# Study questions: a nanobody against an Xre/MbcA/ParS-type antitoxin protein

The target is an antitoxin Xre/MbcA/ParS toxin-binding domain-containing protein from Burkholderiaceae, and the binder is a nanobody. Residues are numbered sequentially along each chain as shown.

Target sequence: MSHRRQAHERLSPEESDKAIRLARIVAQASATFGDPDKAMAWLRSGLQRFGGRTSLDMASTEHGARLVEEALTQIDEGYFA

Starting binder sequence: QVQLQESGGGLVQSGGSLRLSCAASRNDIDLMAVGWYRQAPGNQRELVASITPSGRTNYVDSVKGRFTISRDIAENTVYLQMNSLNPEDTAVYYCKGVLFGVGDKEEYWGKGTQVTVSS

Modelled complex:
Amino acid sequence: MSHRRQAHERLSPEESDKAIRLARIVAQASATFGDPDKAMAWLRSGLQRFGGRTSLDMASTEHGARLVEEALTQIDEGYFA
Amino acid sequence: QVQLQESGGGLVQSGGSLRLSCAASRNDIDLMAVGWYRQAPGNQRELVASITPSGRTNYVDSVKGRFTISRDIAENTVYLQMNSLNPEDTAVYYCKGVLFGVGDKEEYWGKGTQVTVSS
Repeated sequence: MSHRRQAHERLSPEESDKAIRLARIVAQASATFGDPDKAMAWLRSGLQRFGGRTSLDMASTEHGARLVEEALTQIDEGYFA
Repeated sequence: QVQLQESGGGLVQSGGSLRLSCAASRNDIDLMAVGWYRQAPGNQRELVASITPSGRTNYVDSVKGRFTISRDIAENTVYLQMNSLNPEDTAVYYCKGVLFGVGDKEEYWGKGTQVTVSS
């Protein structure tokens, strides 16, 4: 459960790194599906390859984010496989 | 439901060029991955070129450097520019559109357009 910071506070280095990582994944998903709404729907879906966790949950760690990026690459490569 | 329509096929001499078009019935071409396939008599239908929504392209080795796939969002069309054609390129060419949804893949095929390359 997240809580709001005041508008004038800076993110910690760890919070900034997570925000950047999430932004990259959202951008990659948007490019992969060609539609931001489809991308967000995919990111919020629980996936069997992640044991039912969502890609957004997976992206909370560096390792999980790498797995999400790999999944998106596989989708992009699998359109015609 | 999306419909795809190919055009631009015809008869051309060896060494010539043709540009095939694949037009979608809806303004969805930028949401689709699009592939061009060809089928010569007696052969299986084979993918020759593709473009994904991310813009990544792939080509089979036999057409690299001669064929270029591109997308024109404003015209809602994917093109296949075919240069340096030879008789072995003679086939019916089909476009295929692919949409990924969450969990499902939707595939659409055009009716095909004949390309004939004479020596």

Every structure and every binding outcome here is a computer model's prediction; none has been measured in an assay.

## A33P

Would you be able to tell whether A33P, in CDR1 of the starting nanobody, damages the interface with the target?

No damage is expected; predicted binding improves. A33 rests against the target's Y79 and F80. P33 keeps F80 and exchanges Y79 for I75. In CDR3, the binder's L99 now also meets the target's L47, and V102 reaches S55. Proline offers a somewhat larger nonpolar surface than alanine, which may suit this greasy patch. The baseline now carries P33.

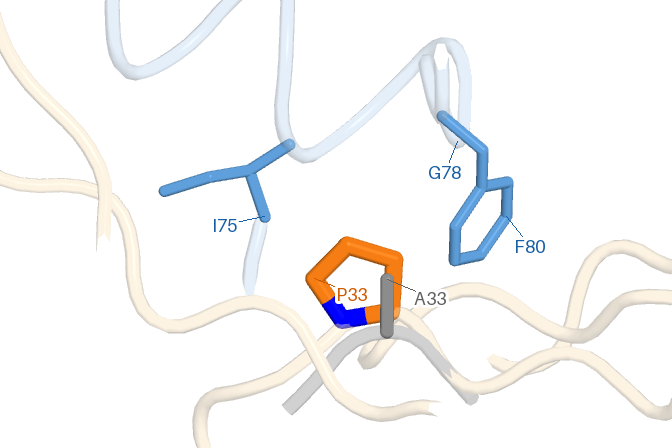
A33P, with the old side chain in gray, the new one in orange and the target's I75, G78 and F80 in blue. The close-ups each come from a single predicted structure, whose polar contacts are dashed; the description keeps to bonds found in a majority of the models.

## G35N

Would you keep G35N, a CDR1 substitution close to P33, or drop it?

Either way; predicted binding doesn't shift, so the baseline keeps G35. Glycine has no side chain and only grazes the target's F80. N35 gains contact with Y79, and the binder's N58 picks up F80, but P33 loses its own contact with F80. The gains and the loss may roughly cancel: the binder still touches the same two aromatic residues, only through different side chains.

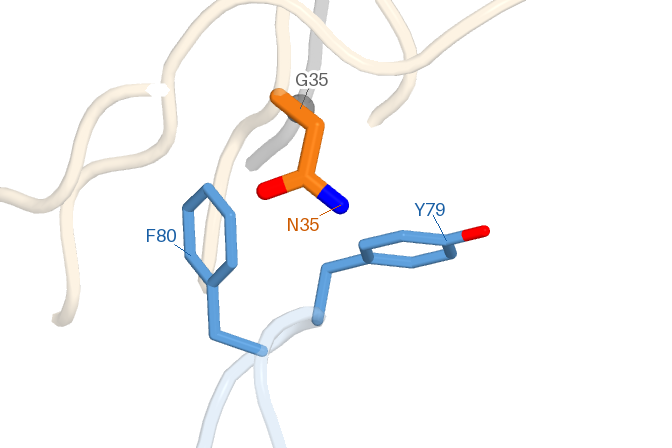
G35N beside the target's Y79 and F80.

## S54R

Does S54R, in CDR2, bring about stronger binding than that of the baseline?

Yes, stronger binding is predicted. S54 lies near the target's A31, T32, F33, G34 and D76 but makes only slight contact with them. R54 forms a salt bridge with D76. The likely reason is charge: arginine is long and positive, D76 is negative, and serine has no charge to offer. R54 joins P33 in the baseline.

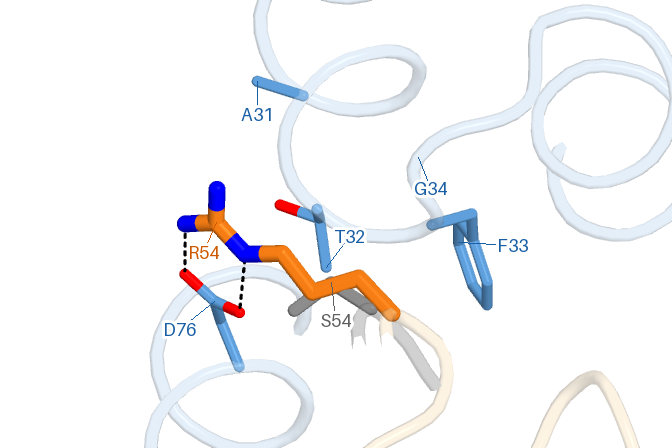
S54R with the target's A31, T32, F33, G34 and D76.

## E106Y

If E106Y, in CDR3, were the only difference from the baseline, would binding remain the same?

Yes, it is predicted to stay about the same, and the baseline keeps E106. That residue forms a salt bridge with the target's R49. Y106 has no lasting contact with the target, and the neighboring D104 loses its contact with F50. On paper this is a real loss. One possible reason it costs so little is that D104, also negative, pairs with R49 in the baseline too, so the charge on E106 may be partly redundant.

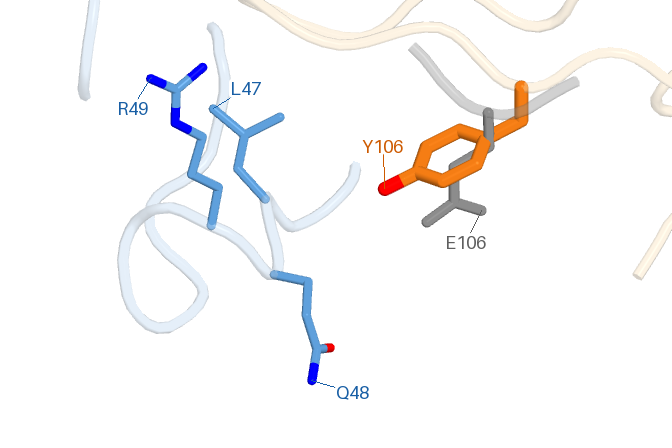
E106Y near the target's L47, Q48 and R49.

## V34E

Can you tell whether V34E, in CDR1, harms the interface between this nanobody and its target?

Yes, it likely does, and severely: predicted binding falls far below the baseline, which keeps V34. Valine makes only light contact with the target's F80. With E34, the model gives no placement of the binder that can be trusted, so there are no new contacts to explain the drop. A plausible cause is the swap of a nonpolar side chain for a negatively charged one in largely nonpolar surroundings.

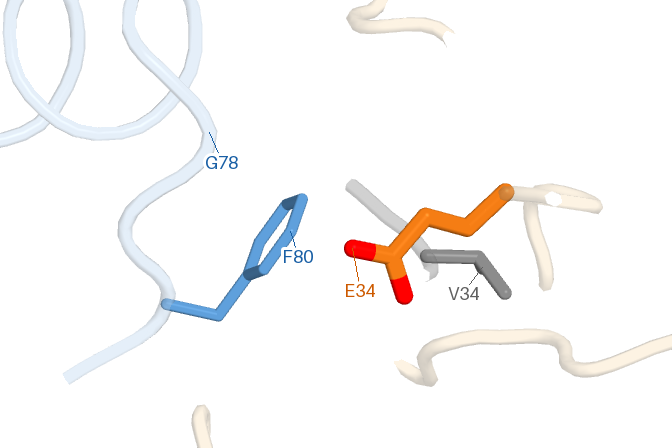
V34E by the target's G78 and F80.

## L99P

Would you keep the L99P variant, altered in CDR3, or drop it?

Drop it; binding is predicted to suffer badly, and L99 stays in the baseline. L99 sits against the target's L47, and P99 has no stable contact there. The whole binder also shifts. F100 gains W42 but gives up Q74, L31 loses W42, and V102 loses L67. Proline is both shorter in reach and more rigid than leucine, and either property could be to blame.

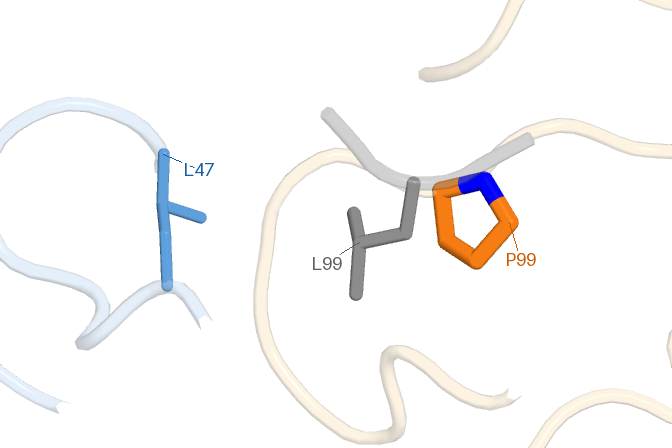
L99P and the target's L47.

## D104E

Does D104E, in CDR3, give stronger binding than the baseline has?

No; predicted binding matches the baseline, which keeps D104. The aspartate touches the target's R49 and F50 and forms a salt bridge with R49. E104 retains F50 but loses R49, although its charge is the same. Elsewhere, the binder's R54 gains contact with T32. E106 can still offer R49 a negative partner, which may be why the change matters little.

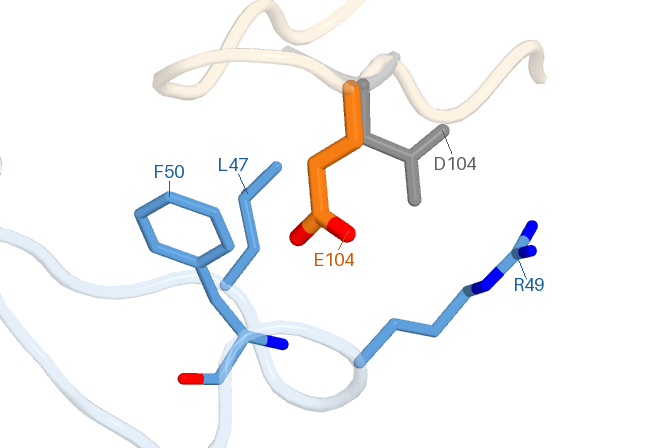
D104E with the target's L47, R49 and F50.

## P53E

Suppose P53E, in CDR2, is the only change to the baseline. Does binding remain the same?

No, it is predicted to decrease, so P53 stays. The proline lies against the target's F33 and I75. E53 keeps both contacts, and its backbone adds a hydrogen bond to K38. K96 gains a hydrogen bond and contact with Y79, and Q1 gains Q48. Against this, R56 loses its hydrogen bond to the backbone of D76, L31 loses F33, and D104 loses F50. Glutamate lacks proline's rigid ring, which may help this loop hold its shape.

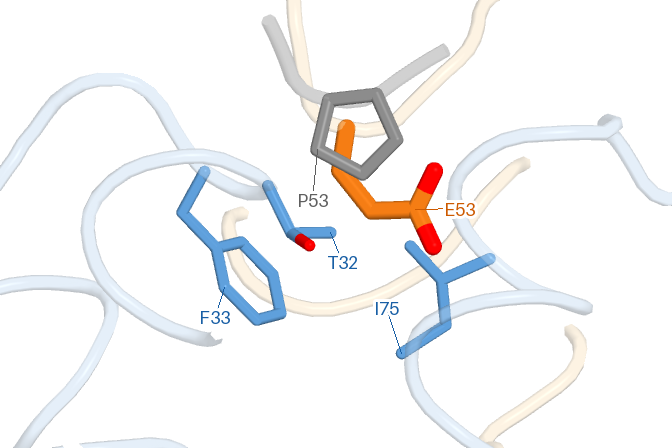
P53E between the target's T32, F33 and I75.

## P53I

Does P53I, at the same CDR2 position, damage the interface with the target?

Yes, binding likely suffers, and heavily; the baseline still has P53. Isoleucine is nonpolar, yet I53 touches only the target's F33 and loses I75. L31 lets go of F33 and K38, and R56 again loses its hydrogen bond to the backbone of D76. New contacts from R54 to T32 and from K96 to Y79 don't make up for this in the prediction. Greasiness alone doesn't seem to replace proline; its compact, rigid shape may matter more.

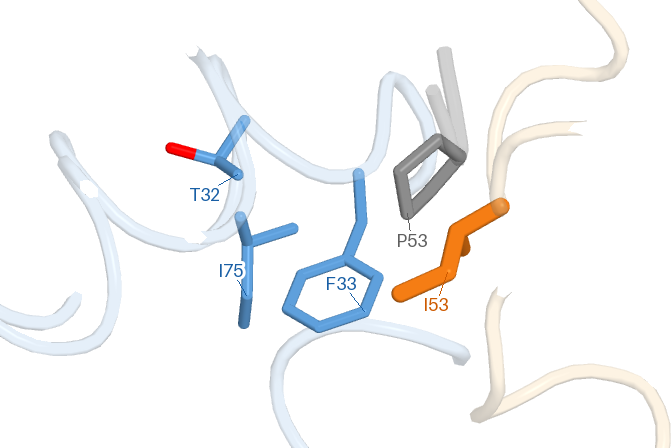
P53I near the target's T32, F33 and I75.

## L99V

Would you keep L99V, in CDR3, or drop it?

Drop it; predicted binding is worse than the baseline's, and L99 remains. Valine is nonpolar like leucine but shorter, and V99 doesn't hold the contact with the target's L47. The binder's L31 also loses W42. The simplest inference is one of size: the side chain no longer reaches far enough to fill the space beside L47.

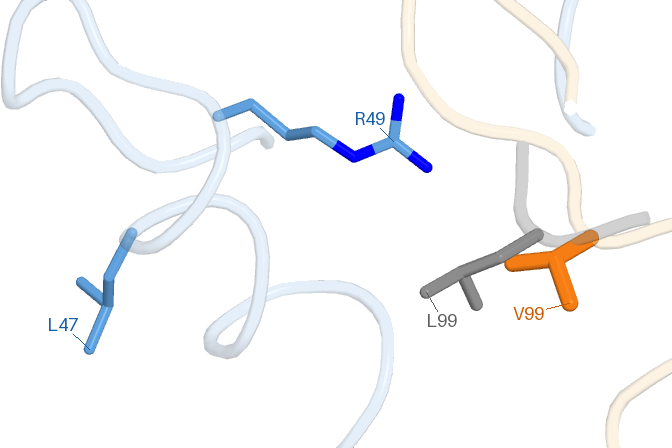
L99V by the target's L47 and R49.

## R56M

Is binding stronger with R56M, in CDR2, than with the baseline?

No; the two are predicted to bind about equally, and the baseline keeps R56. This arginine forms a salt bridge with the target's D76 and a hydrogen bond to its backbone. M56, which is uncharged, makes no lasting contact with the target at all. R54 also forms a salt bridge with D76 in the baseline, so a second positive charge here may add little.

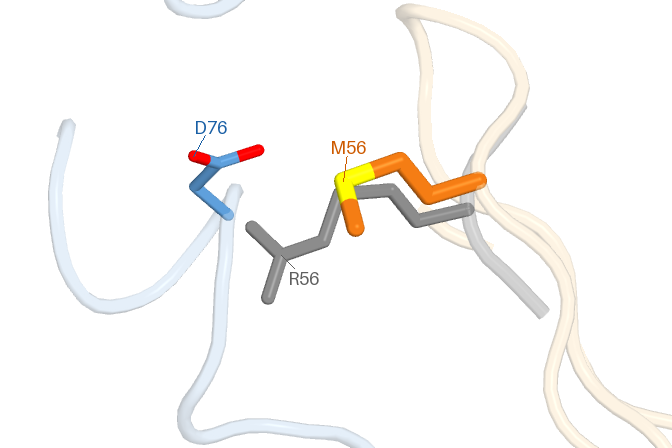
R56M and the target's D76.

## K96Y

If K96Y, in CDR3, were the sole difference from the baseline, would binding stay the same?

Yes, it is predicted to stay about the same, and K96 is retained. The lysine only brushes the target's F80, while Y96 settles against it, one aromatic ring beside another. The binder's T52 also gains contact with D76. These look like improvements, but the prediction doesn't reward them, and the contacts don't show why.

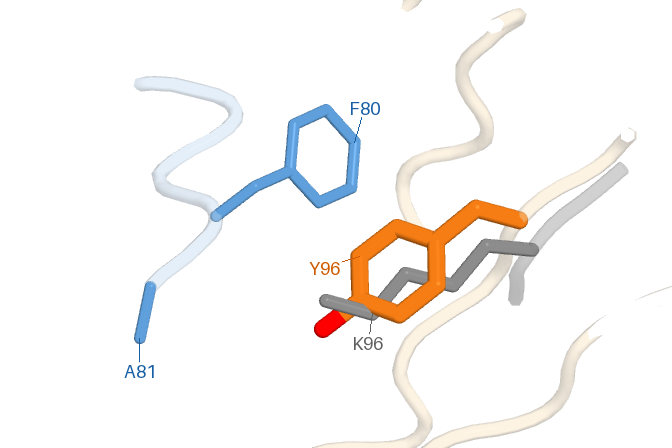
K96Y beside the target's F80 and A81.

## D104Y

Would D104Y, in CDR3, damage the interface between the nanobody and the target?

No, binding likely holds at the baseline's level, and D104 is kept. The substitution removes the salt bridge with the target's R49. Y104 still touches F50 and adds L47. The nonpolar part of the tyrosine ring may make up for the missing charge, and E106 remains available to R49.

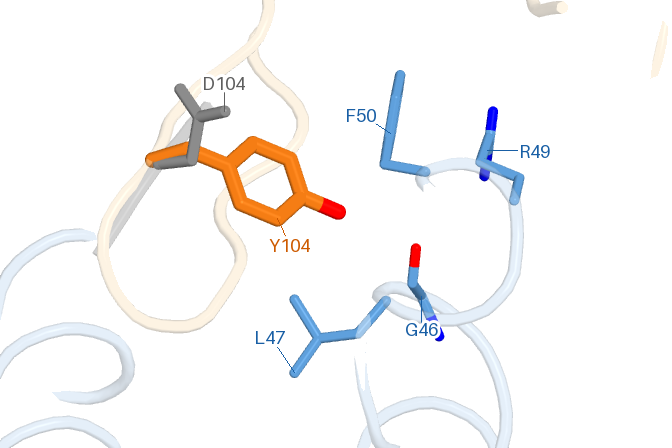
D104Y among the target's G46, L47, R49 and F50.

## P33F

Would you keep P33F, which alters the CDR1 proline of the baseline, or drop it?

Drop it; predicted binding is far worse, and P33 stays. The proline touches the target's I75, G78 and F80. With F33 in the binder, the model finds no placement reliable enough to read contacts from, so the cause can't be seen directly. Phenylalanine is nonpolar too, but much bulkier, and it may simply be too large for this spot.

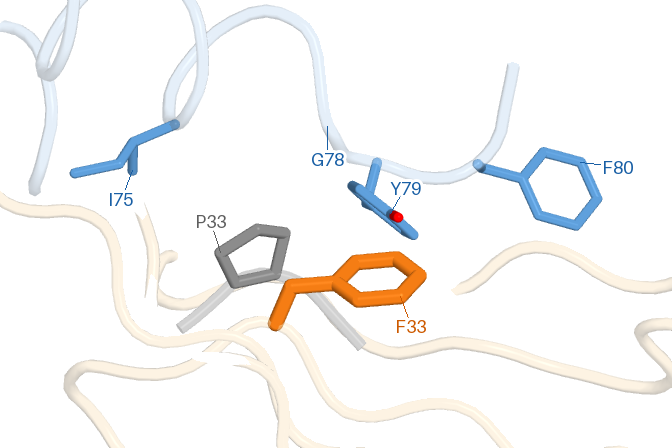
P33F by the target's I75, G78, Y79 and F80.

## V102N

Does V102N, in CDR3, bring about stronger binding than that of the baseline?

Yes, stronger binding is predicted. V102 sits against the target's S55, M58, L67 and V68. N102 meets G46 and F50 instead; its side chain hydrogen-bonds to the backbone of L47 and R53, and its own backbone does so to S55. Q1, R54 and F100 also gain contacts, with Q48, T32 and A71. Asparagine's polar side chain can form hydrogen bonds that valine's can't, which is a likely reason for the gain. The baseline now carries P33, R54 and N102.

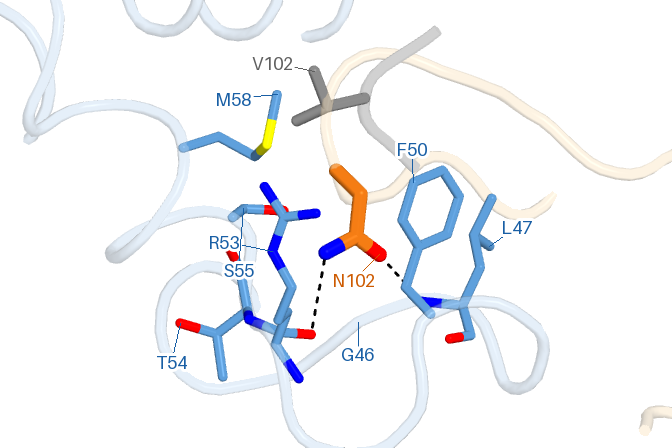
V102N with the target's G46, L47, F50, R53, T54, S55 and M58.

## K105P

If K105P, in CDR3, were the only difference from the baseline, would binding remain the same?

No, it is predicted to decrease sharply, so K105 stays. The lysine makes only faint contact with the target's L47, R49, Q74 and A81. P105 touches Y79, but the binder shifts as a whole. D30 gains a salt bridge with K38 and F100 gains W42, while Q1 loses Q48, L31 loses W42, and R54 loses F33. A rigid proline may force this loop onto a different path.

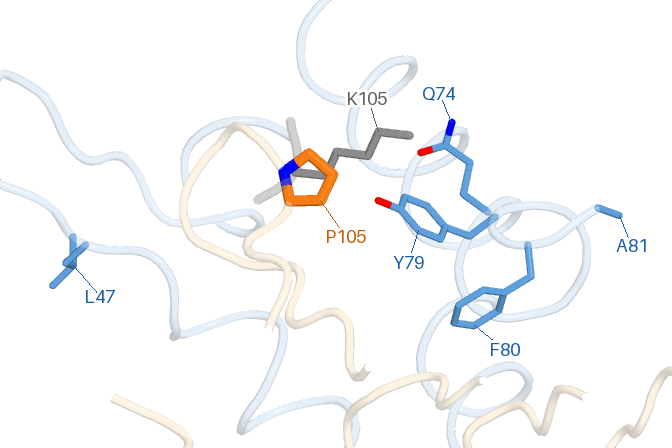
K105P near the target's L47, Q74, Y79, F80 and A81.

## P53L

Can you say whether P53L, in CDR2, harms the interface with the target?

Yes, binding is expected to suffer greatly, and P53 is kept. L53 holds on to the target's I75 but swaps F33 for D76, where its backbone forms hydrogen bonds. The binder shifts too: D30 forms a salt bridge with K38 and P33 moves onto D76 and E77, but L31 loses W42 and Q1 loses Q48. Leucine is nonpolar but lacks proline's rigid ring, which may be what this position needs.

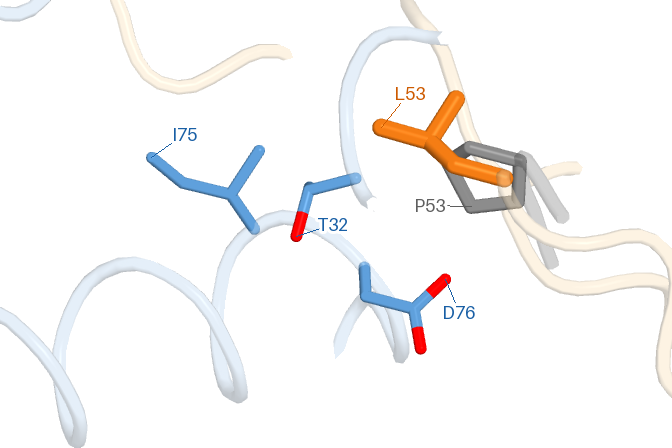
P53L and the target's T32, I75 and D76.

## R54F

Would you keep R54F, in CDR2, or drop it?

Drop it; predicted binding is far worse, and R54 stays in the baseline. The arginine forms a salt bridge with the target's D76, hydrogen-bonds to the backbone of A31, and lies against T32 and F33. For F54 the model offers no dependable placement, so no replacement contacts can be judged. Phenylalanine could still meet F33, but it has no charge to pair with D76, a likely part of the loss.

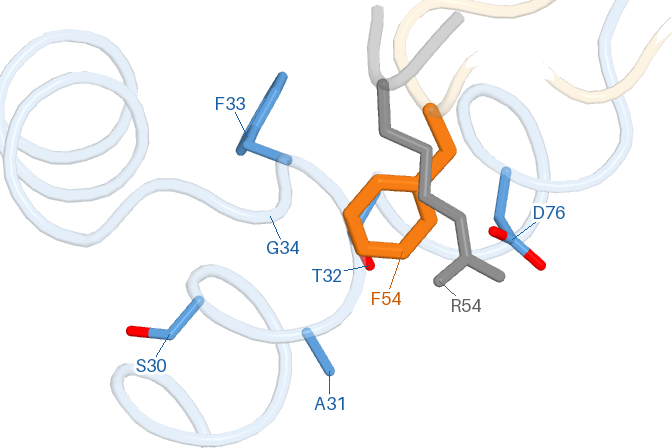
R54F with the target's S30, A31, T32, F33, G34 and D76.

## The final design

The best design overall is A33P/S54R/V102N. It is predicted to bind far better than the starting nanobody, though the model is only moderately confident in its interface.

Final binder sequence: QVQLQESGGGLVQSGGSLRLSCAASRNDIDLMPVGWYRQAPGNQRELVASITPRGRTNYVDSVKGRFTISRDIAENTVYLQMNSLNPEDTAVYYCKGVLFGNGDKEEYWGKGTQVTVSS

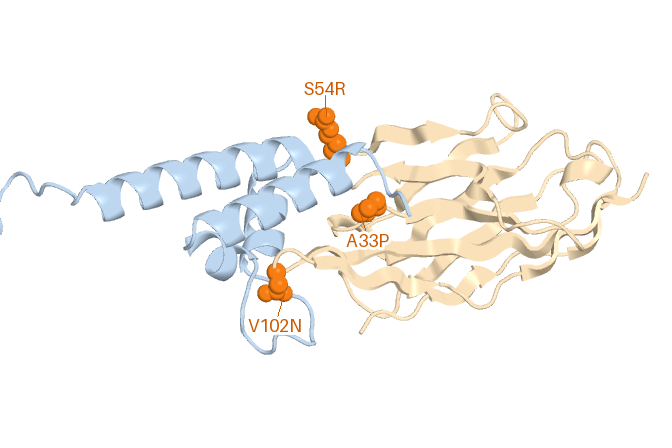
The whole final complex, with the target in pale blue, the binder in pale orange and the side chains that differ from the start as orange spheres.

## What this target wants from a binder

The predictions favor a compact nonpolar residue at position 33 of CDR1, facing the target's I75 and F80: proline does better than alanine, and phenylalanine far worse. At neighboring position 34, a negative charge is best avoided.

In CDR2, they favor proline at position 53, beside F33 and I75. Glutamate, isoleucine and leucine all do worse there, so neither polarity nor greasiness explains the preference, and proline's rigid shape is the likelier reason. Position 54 calls for a long, positive side chain that can pair with D76. With R54 in place, the arginine at 56 seems dispensable.

In CDR3, position 99 wants a leucine that reaches L47; valine and proline both fall short. Position 102 favors asparagine, which can hydrogen-bond to the target's backbone around L47 and R53. Proline at 105 is best avoided.

Other positions are forgiving. D104 and E106 both face R49, and either can be replaced alone at little predicted cost; losing both is untested. Asparagine at 35 and tyrosine at 96 also change little, a reminder that a new contact doesn't always mean a better predicted binder.